# Fitting a nanobody to an Enterococcus PqqD family protein

The surface covered by this nanobody consisted of a run of β-strands, their connecting loops and a neighbouring helical patch on a PqqD family protein from Enterococcus. It offered a mixture of aromatic, aliphatic and charged side chains.

Target sequence: MKLNKAISYEKLGNTIYLSSDEGIFLLENEVATYIFDLLTKEQTIKEIKLKVKEKFSHANELTKEGTDLFIENFLTDLSKRSIVC

Starting nanobody: EVQLVESGGGLVQPGGSLRLSCAASGFTLSGGDIIGWVRRAPGKGEELVAYIYQARGSTWYADSVKGRFTISADISKNTAYLQMNSLRVEDTAVYYCARMALLGGGGSERPYWGQGTLVTVSS

The two are predicted to dock like this:
């Protein structure tokens, strides 16, 4: 999956502004903004999970499961809104 | 049923001022809403001009308008405003009010667009 070519975006410091036919969105979460940057190139969900865990260095098994759930929900939300394809 | 209606556009000389209004209906504007102004000039893409998120005490302005434009909201009138001062020819555009959605935070409102109001800055 990767960013839909039809969206426009701009980084506003730690916030990302997105504009699409679906509307206008803000993205303020540090993990979510990192995932968004990964999606400028083709990625699998497995690759995204591994890169997020490496970048944010969690050693806790519970934290690992919470991170996976966040990633899955976030990517589903992006797909539902046609931000990724 | 949910609507945002822009008004206050018109023809103005360079250096002049205009105040745009964004009246909300079908929902009650609150400090938890994120209201933004986006403009589209002829032959150019969309540009985010400003947004306000009162629940976080946040406003943001594009560098092209910073110091000249002020966004505000009057919850009692269910209306957001964009005060535009020291207008320049390059500010000529259709201005759209929008309720913006927050991603990655768990909850988000459905985004909406108004139909736009034309601002023409010309001598």
């Amino acid at each position: 999956m990767k960013l839909n070519k039809a969206i426009s975006y701009e980084k506003l410091g730690n916030t990302i502004y997105l504009s699409s036919d679906e509307g206008i969105f803000l993205l303020e979460n540090e993990v979510a903004t990192y995932i968004f940057d990964l999606l400028t190139k083709e990625q699998t969900i497995k690759e995204i999970k591994l890169k997020v865990k490496e970048k944010f260095s969690h050693a806790n098994e519970l934290t690992k499961e919470g991170t996976d759930l966040f990633i899955e929900n976030f990517l589903t939300d992006l797909s539902k809104r046609s931000i990724v394809c | 049923e949910v609507q945002l209606v822009e008004s206050g556009g018109g023809l103005v000389q360079p250096g002049g001022s205009l105040r745009l209004s964004c009246a909300a209906s079908g929902f009650t504007l609150s400090g938890g809403d994120i209201i933004g102004w986006v403009r589209r000039a002829p032959g150019k893409g969309e540009e985010l001009v400003a947004y306000i998120y009162q629940a976080r005490g946040s406003t943001w302005y594009a560098d092209s308008v910073k110091g000249r434009f002020t966004i505000s909201a009057d919850i009692s009138k269910n209306t957001a405003y964009l005060q535009m001062n020291s207008l320049r020819v390059e500010d000529t555009a259709v201005y759209y009010c929008a309720r913006m959605a927050l991603l990655g935070g768990g909850g988000s409102e459905r985004p909406y667009w108004g139909q736009g109001t034309l601002v023409t800055v010309s001598s």

All structures and binding outcomes here came from computation, not experiment. Numbering is sequential along each chain and follows no antibody scheme. Each round made replacements in the baseline, the best design up to that point.

## 1. Y51→L

The first replacement exchanged a CDR2 tyrosine for leucine. The starting nanobody had no reliable pose, so the tyrosine's partners were unknown. Predicted affinity decreased, and Y51 stayed. The variant could not be placed reliably either, leaving no structural explanation.

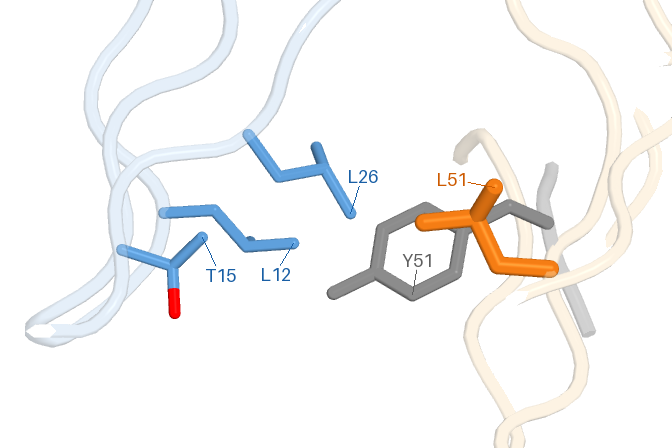
Y51→L near target L12, T15 and L26, with the old side chain gray, the new one orange and target residues blue. Only one of the repeated predictions is pictured each time, with dashes for its possible hydrogen bonds; only those that persist from model to model count as bonds in the text.

## 2. M100→L + L103→K

Both positions lay in CDR3, with no contacts yet assignable. The pair came out behind in the prediction and was dropped. The pose remained uncertain, and the effect of the added charge could not be separated from that of losing methionine.

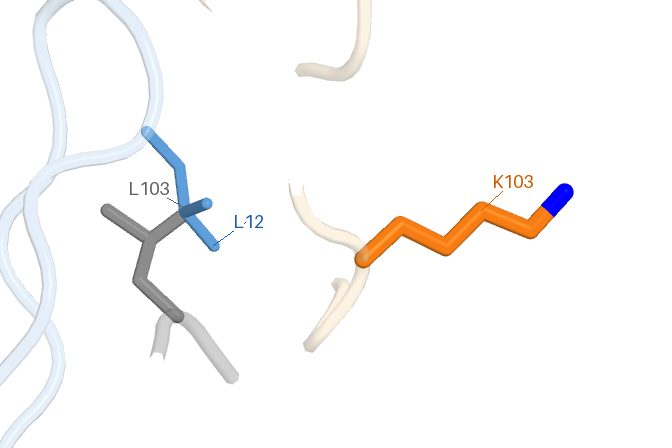
L103→K near target L12, with the old binder laid onto the new pose.

## 3. G104→A

This replacement added a methyl group to a CDR3 glycine whose partners were likewise undefined. Predicted affinity increased, and the variant became the baseline. It had a credible pose, with A104 resting against target F70 and F74 on the helical patch. The methyl probably filled a small hydrophobic space, and alanine may also have restrained the glycine-rich loop.

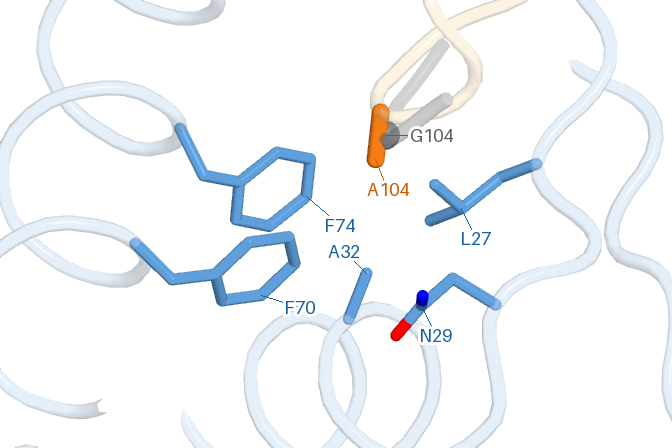
G104→A with target L27, N29, A32, F70 and F74.

## 4. R56→F + A104→L

In the baseline, R56 of CDR2 formed a salt bridge with target E28, while A104 touched target F70 and F74. The variant came out far behind in the prediction and was discarded. No dependable pose remained. Phenylalanine could not supply the charge pair, and leucine may have crowded the aromatic patch; either could have accounted for the loss.

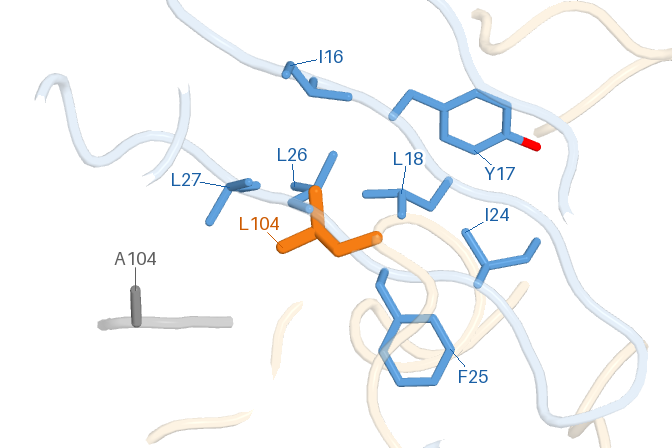
A104→L laid onto the earlier design's pose, with target residues including Y17, I24, F25 and L26.

## 5. Y51→F + P111→A

Y51 lay against target L26, and P111 in CDR3 against target G23 and F25. Predicted affinity decreased sharply, so the baseline stood. The nanobody's placement became uncertain. Losing the tyrosine hydroxyl or the proline's backbone constraint might have been responsible, but the round did not distinguish them.

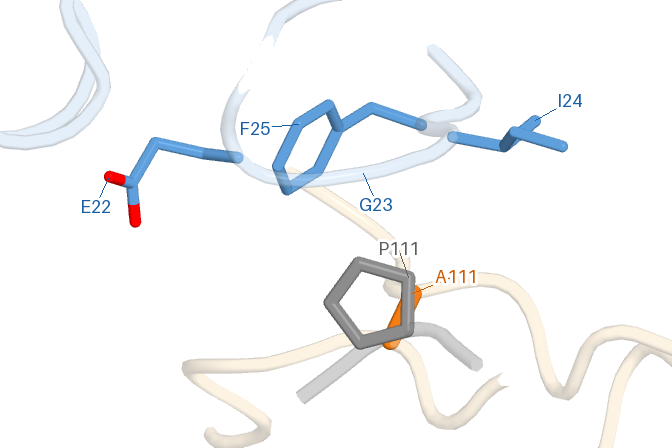
P111→A beside target E22, G23, I24 and F25.

## 6. L103→G + P111→Q

L103 nestled against target F25, R81 and I83 and shared a backbone hydrogen bond with target L26. P111 covered target G23 and F25. This pair fell far behind in the prediction and was set aside. Its pose was unresolved, plausibly because both replacements gave up nonpolar packing and made CDR3 more flexible.

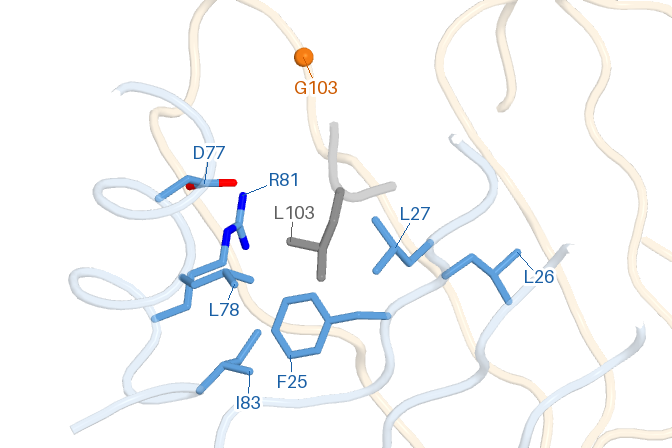
L103→G laid onto the earlier design's pose, with target residues including F25, L26, R81 and I83.

## 7. P111→L

Here the proline over target G23 and F25 was replaced alone. A large decrease in predicted affinity followed, and proline was retained. With no trustworthy pose, the cause could only be inferred: hydrophobicity was apparently insufficient, and the ring's compact shape or hold on the backbone probably mattered.

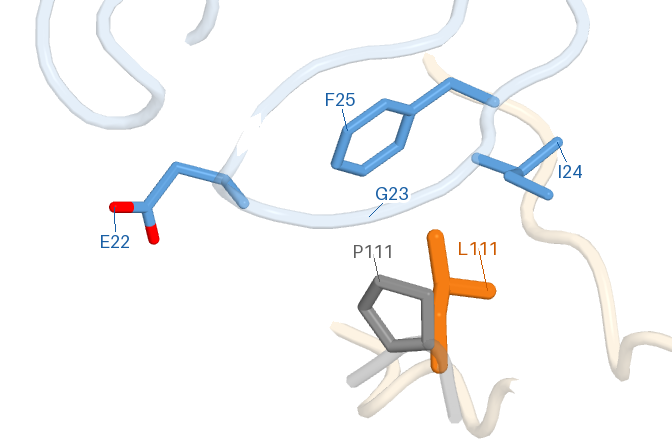
P111→L beside target E22, G23, I24 and F25.

## 8. A101→V

A101 in CDR3 paired its backbone with those of target I24 and L26, as neighbouring β-strands do, and touched target F25. Valine came out ahead in the prediction and was carried forward. It kept the same contacts; elsewhere, binder V38 met target I24, and binder L103 lost touch with target R81. Being β-branched, valine favors an extended backbone, which may have steadied the strand pairing.

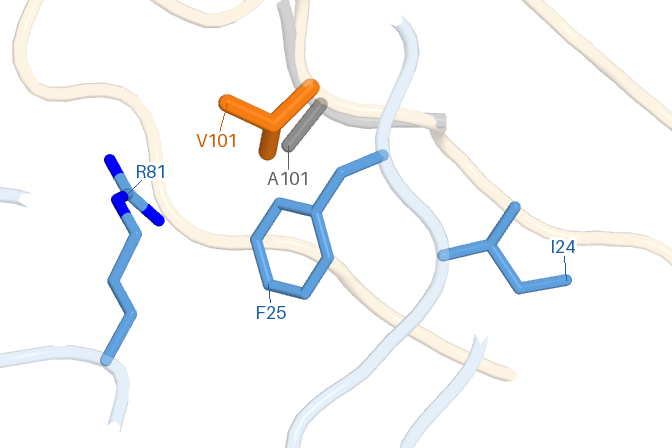
A101→V with target I24, F25 and R81.

## 9. E109→D

E109 in CDR3 used its backbone to hydrogen-bond to target R81. Shortening the side chain left predicted affinity essentially unchanged, and the baseline kept glutamate. Aspartate preserved the bond, although binder V38 lost its contact with target I24. A main-chain interaction would be expected to depend little on side-chain length.

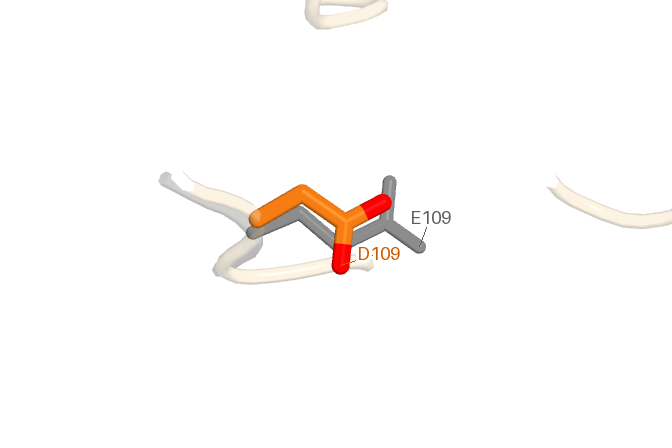
E109→D, with no target residue close enough to be drawn.

## 10. L103→T

L103 now contacted target F25 and I83, with its backbone still bonded to target L26. Predicted affinity decreased steeply, and leucine stayed. The variant had no convincing pose. Threonine could in principle make the same backbone bond, so the loss suggested that leucine's longer, nonpolar side chain was needed.

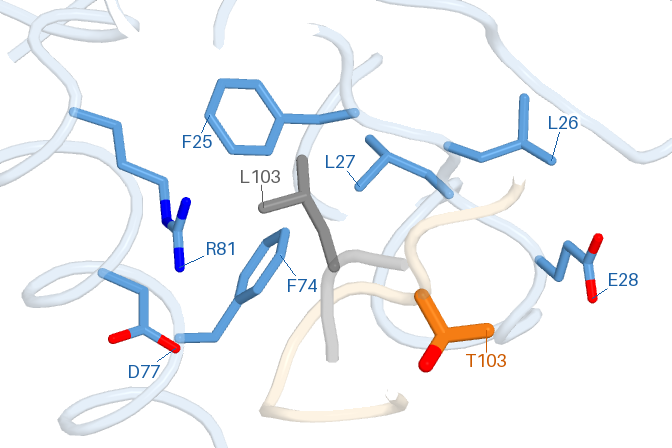
L103→T among target residues including F25, L26, F74 and R81.

## 11. V101→Q + A104→V

V101 paired with target I24 and L26 and touched target F25, while A104 sat on target F70 and F74. The combination came out behind in the prediction and was not kept.

Q101 preserved the old contacts and added a hydrogen bond to target R81, while V104 reached target N29 as well as the phenylalanines. Binder L103 gained target L27 and R81, whereas binder V38 left target I24. These mostly added contacts did not explain the result, though partly burying a polar amide or crowding position 104 could have carried a cost.

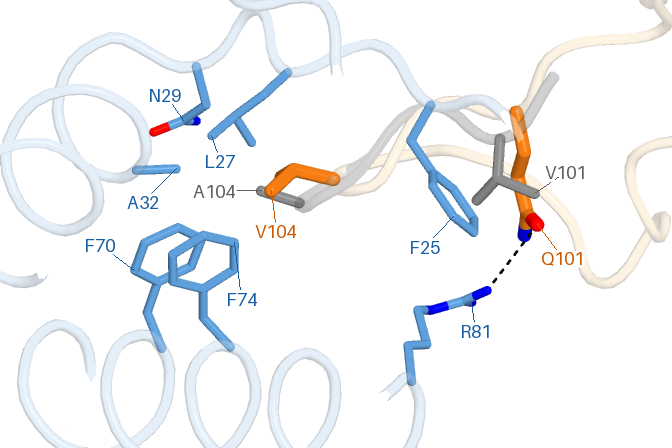
V101→Q + A104→V with target residues including F25, N29, F70, F74 and R81.

## 12. Y51→E + V101→E

Y51 leaned on target L26, and V101 ran alongside target I24 through L26. The prediction put the double glutamate far behind, leaving the baseline intact. No reliable pose emerged. Charges are costly to bury against nonpolar residues, and the target's nearby acidic loops may have added repulsion.

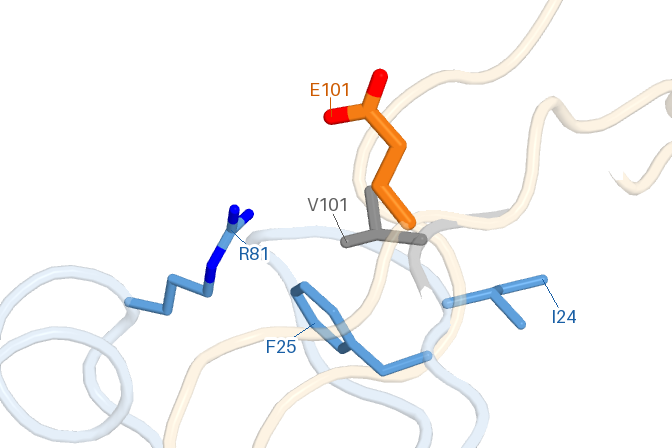
V101→E laid onto the earlier design's pose, with target I24, F25 and R81.

## 13. V101→M + A104→Y

These replacements enlarged V101, beside target F25, and A104, against target F70 and F74. Predicted affinity decreased greatly, and neither was adopted. The complex could no longer be modelled with confidence. Tyrosine may have been too bulky for the alanine's site, although methionine could also have disturbed the strand pairing.

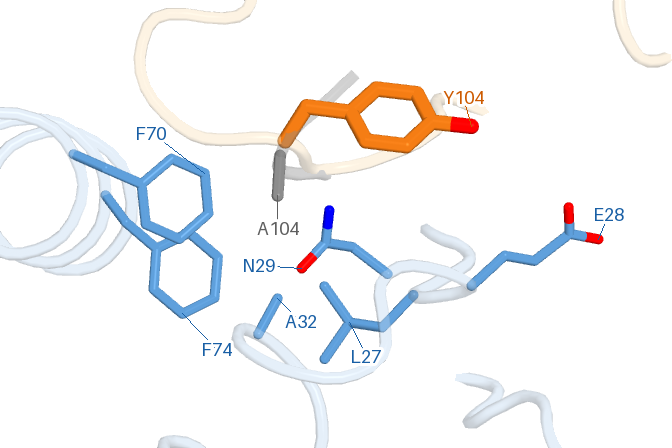
A104→Y with target residues including L27, N29, F70 and F74.

## 14. D33→T + S58→K

Neither D33 in CDR1 nor S58 in CDR2 had a persistent target contact. Predicted affinity increased, and both replacements entered the baseline. K58 formed a salt bridge with target E28, also the partner of binder R56, while T33 still had no steady partner. The new charge pair was a plausible cause, but removing the aspartate might also have helped near this acidic surface.

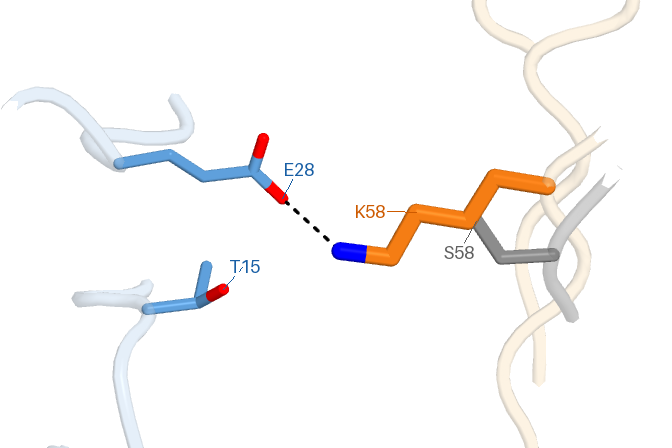
S58→K with target T15 and E28.

## 15. G105→T + G107→S

Within CDR3, G105 had no consistent contact and G107 only grazed target R81. The pair came out ahead in the prediction and became the baseline. The backbone of S107 hydrogen-bonded to target R81, while T105 found no regular partner. Binder L103 regained target R81, and binder V38 lost target I24. Replacing the glycines may have settled the loop into a suitable shape, though neither change was tested alone.

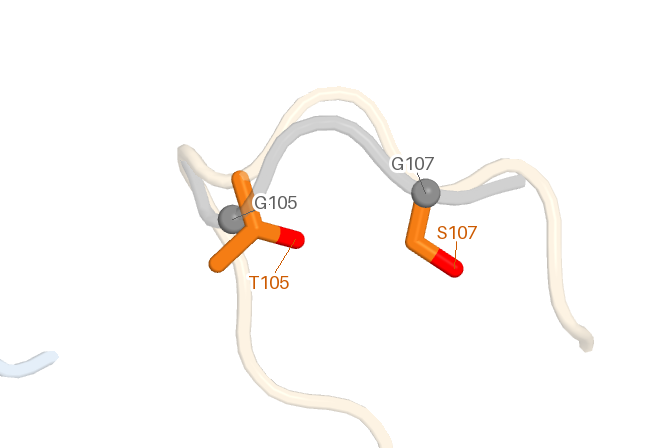
G105→T + G107→S, with no target residue near enough to be drawn.

## 16. P111→Y

The proline against target G23 and F25 was exchanged for a large aromatic residue. Predicted affinity decreased markedly, and P111 remained.

Y111 hydrogen-bonded to the backbone of target D21 and touched target E22 and G23, but no longer F25. Binder I34 and M100 gained target L26 and Y17, respectively. However, binder A98 lost target I24, and binder W113 lost both its hydrogen bond to target S20 and its contact with target G23. Tyrosine seemed to have gained its interactions by shifting an interface that fitted better around proline.

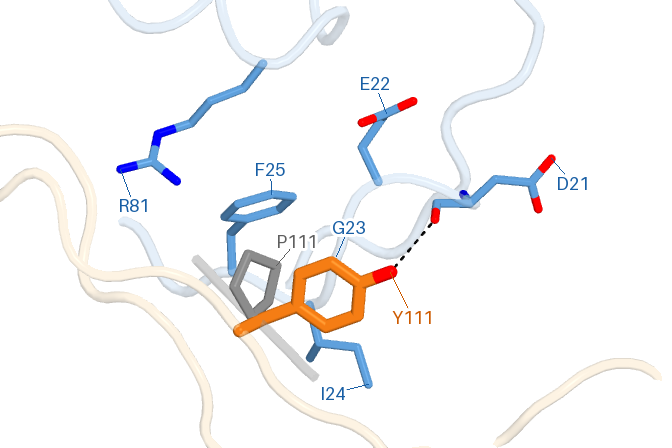
P111→Y with target D21 through F25 and R81.

## The final design and the target's preferences

The best design was the baseline from round 15, carrying D33→T + S58→K + A101→V + G104→A + G105→T + G107→S. It came out far ahead of the start in the prediction, with a confidently modelled interface.

Final nanobody: EVQLVESGGGLVQPGGSLRLSCAASGFTLSGGTIIGWVRRAPGKGEELVAYIYQARGKTWYADSVKGRFTISADISKNTAYLQMNSLRVEDTAVYYCARMVLLATGSSERPYWGQGTLVTVSS

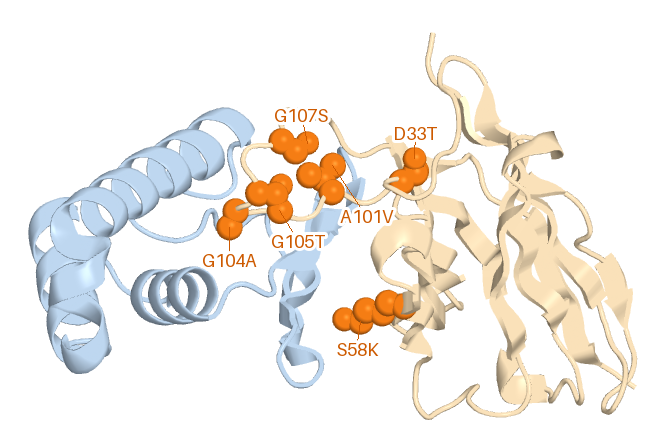
The whole final complex, with the target pale blue, the binder pale orange and side chains that differ from the start as orange spheres.

The predictions favored a CDR3 that paired with the target strand from I24 to L26, with valine preferred at binder position 101 and nonpolar A98, M100 and L102 alongside. They favored leucine at 103, against target F25, L78, R81 and I83; a small alanine at 104, against target F70 and F74; and proline at 111, over target G23 and F25.

Around that core, the binder's positive R56 and K58 met target E28, and the backbones of S107 and E109 engaged target R81. Binder aromatics Y51 and W60 covered target L26 and L12. From the framework, E46 and L48 met target Y17, while W113 lay across target E22 through I24.

The clearest things to avoid were a short polar residue at 103 and bulky substitutes for P111. Larger residues at 104, acids facing the strand and loss of R56 also fared poorly, though only in combined replacements. Overall, the predictions favored snug nonpolar packing around the paired backbones, with complementary charge at the rim.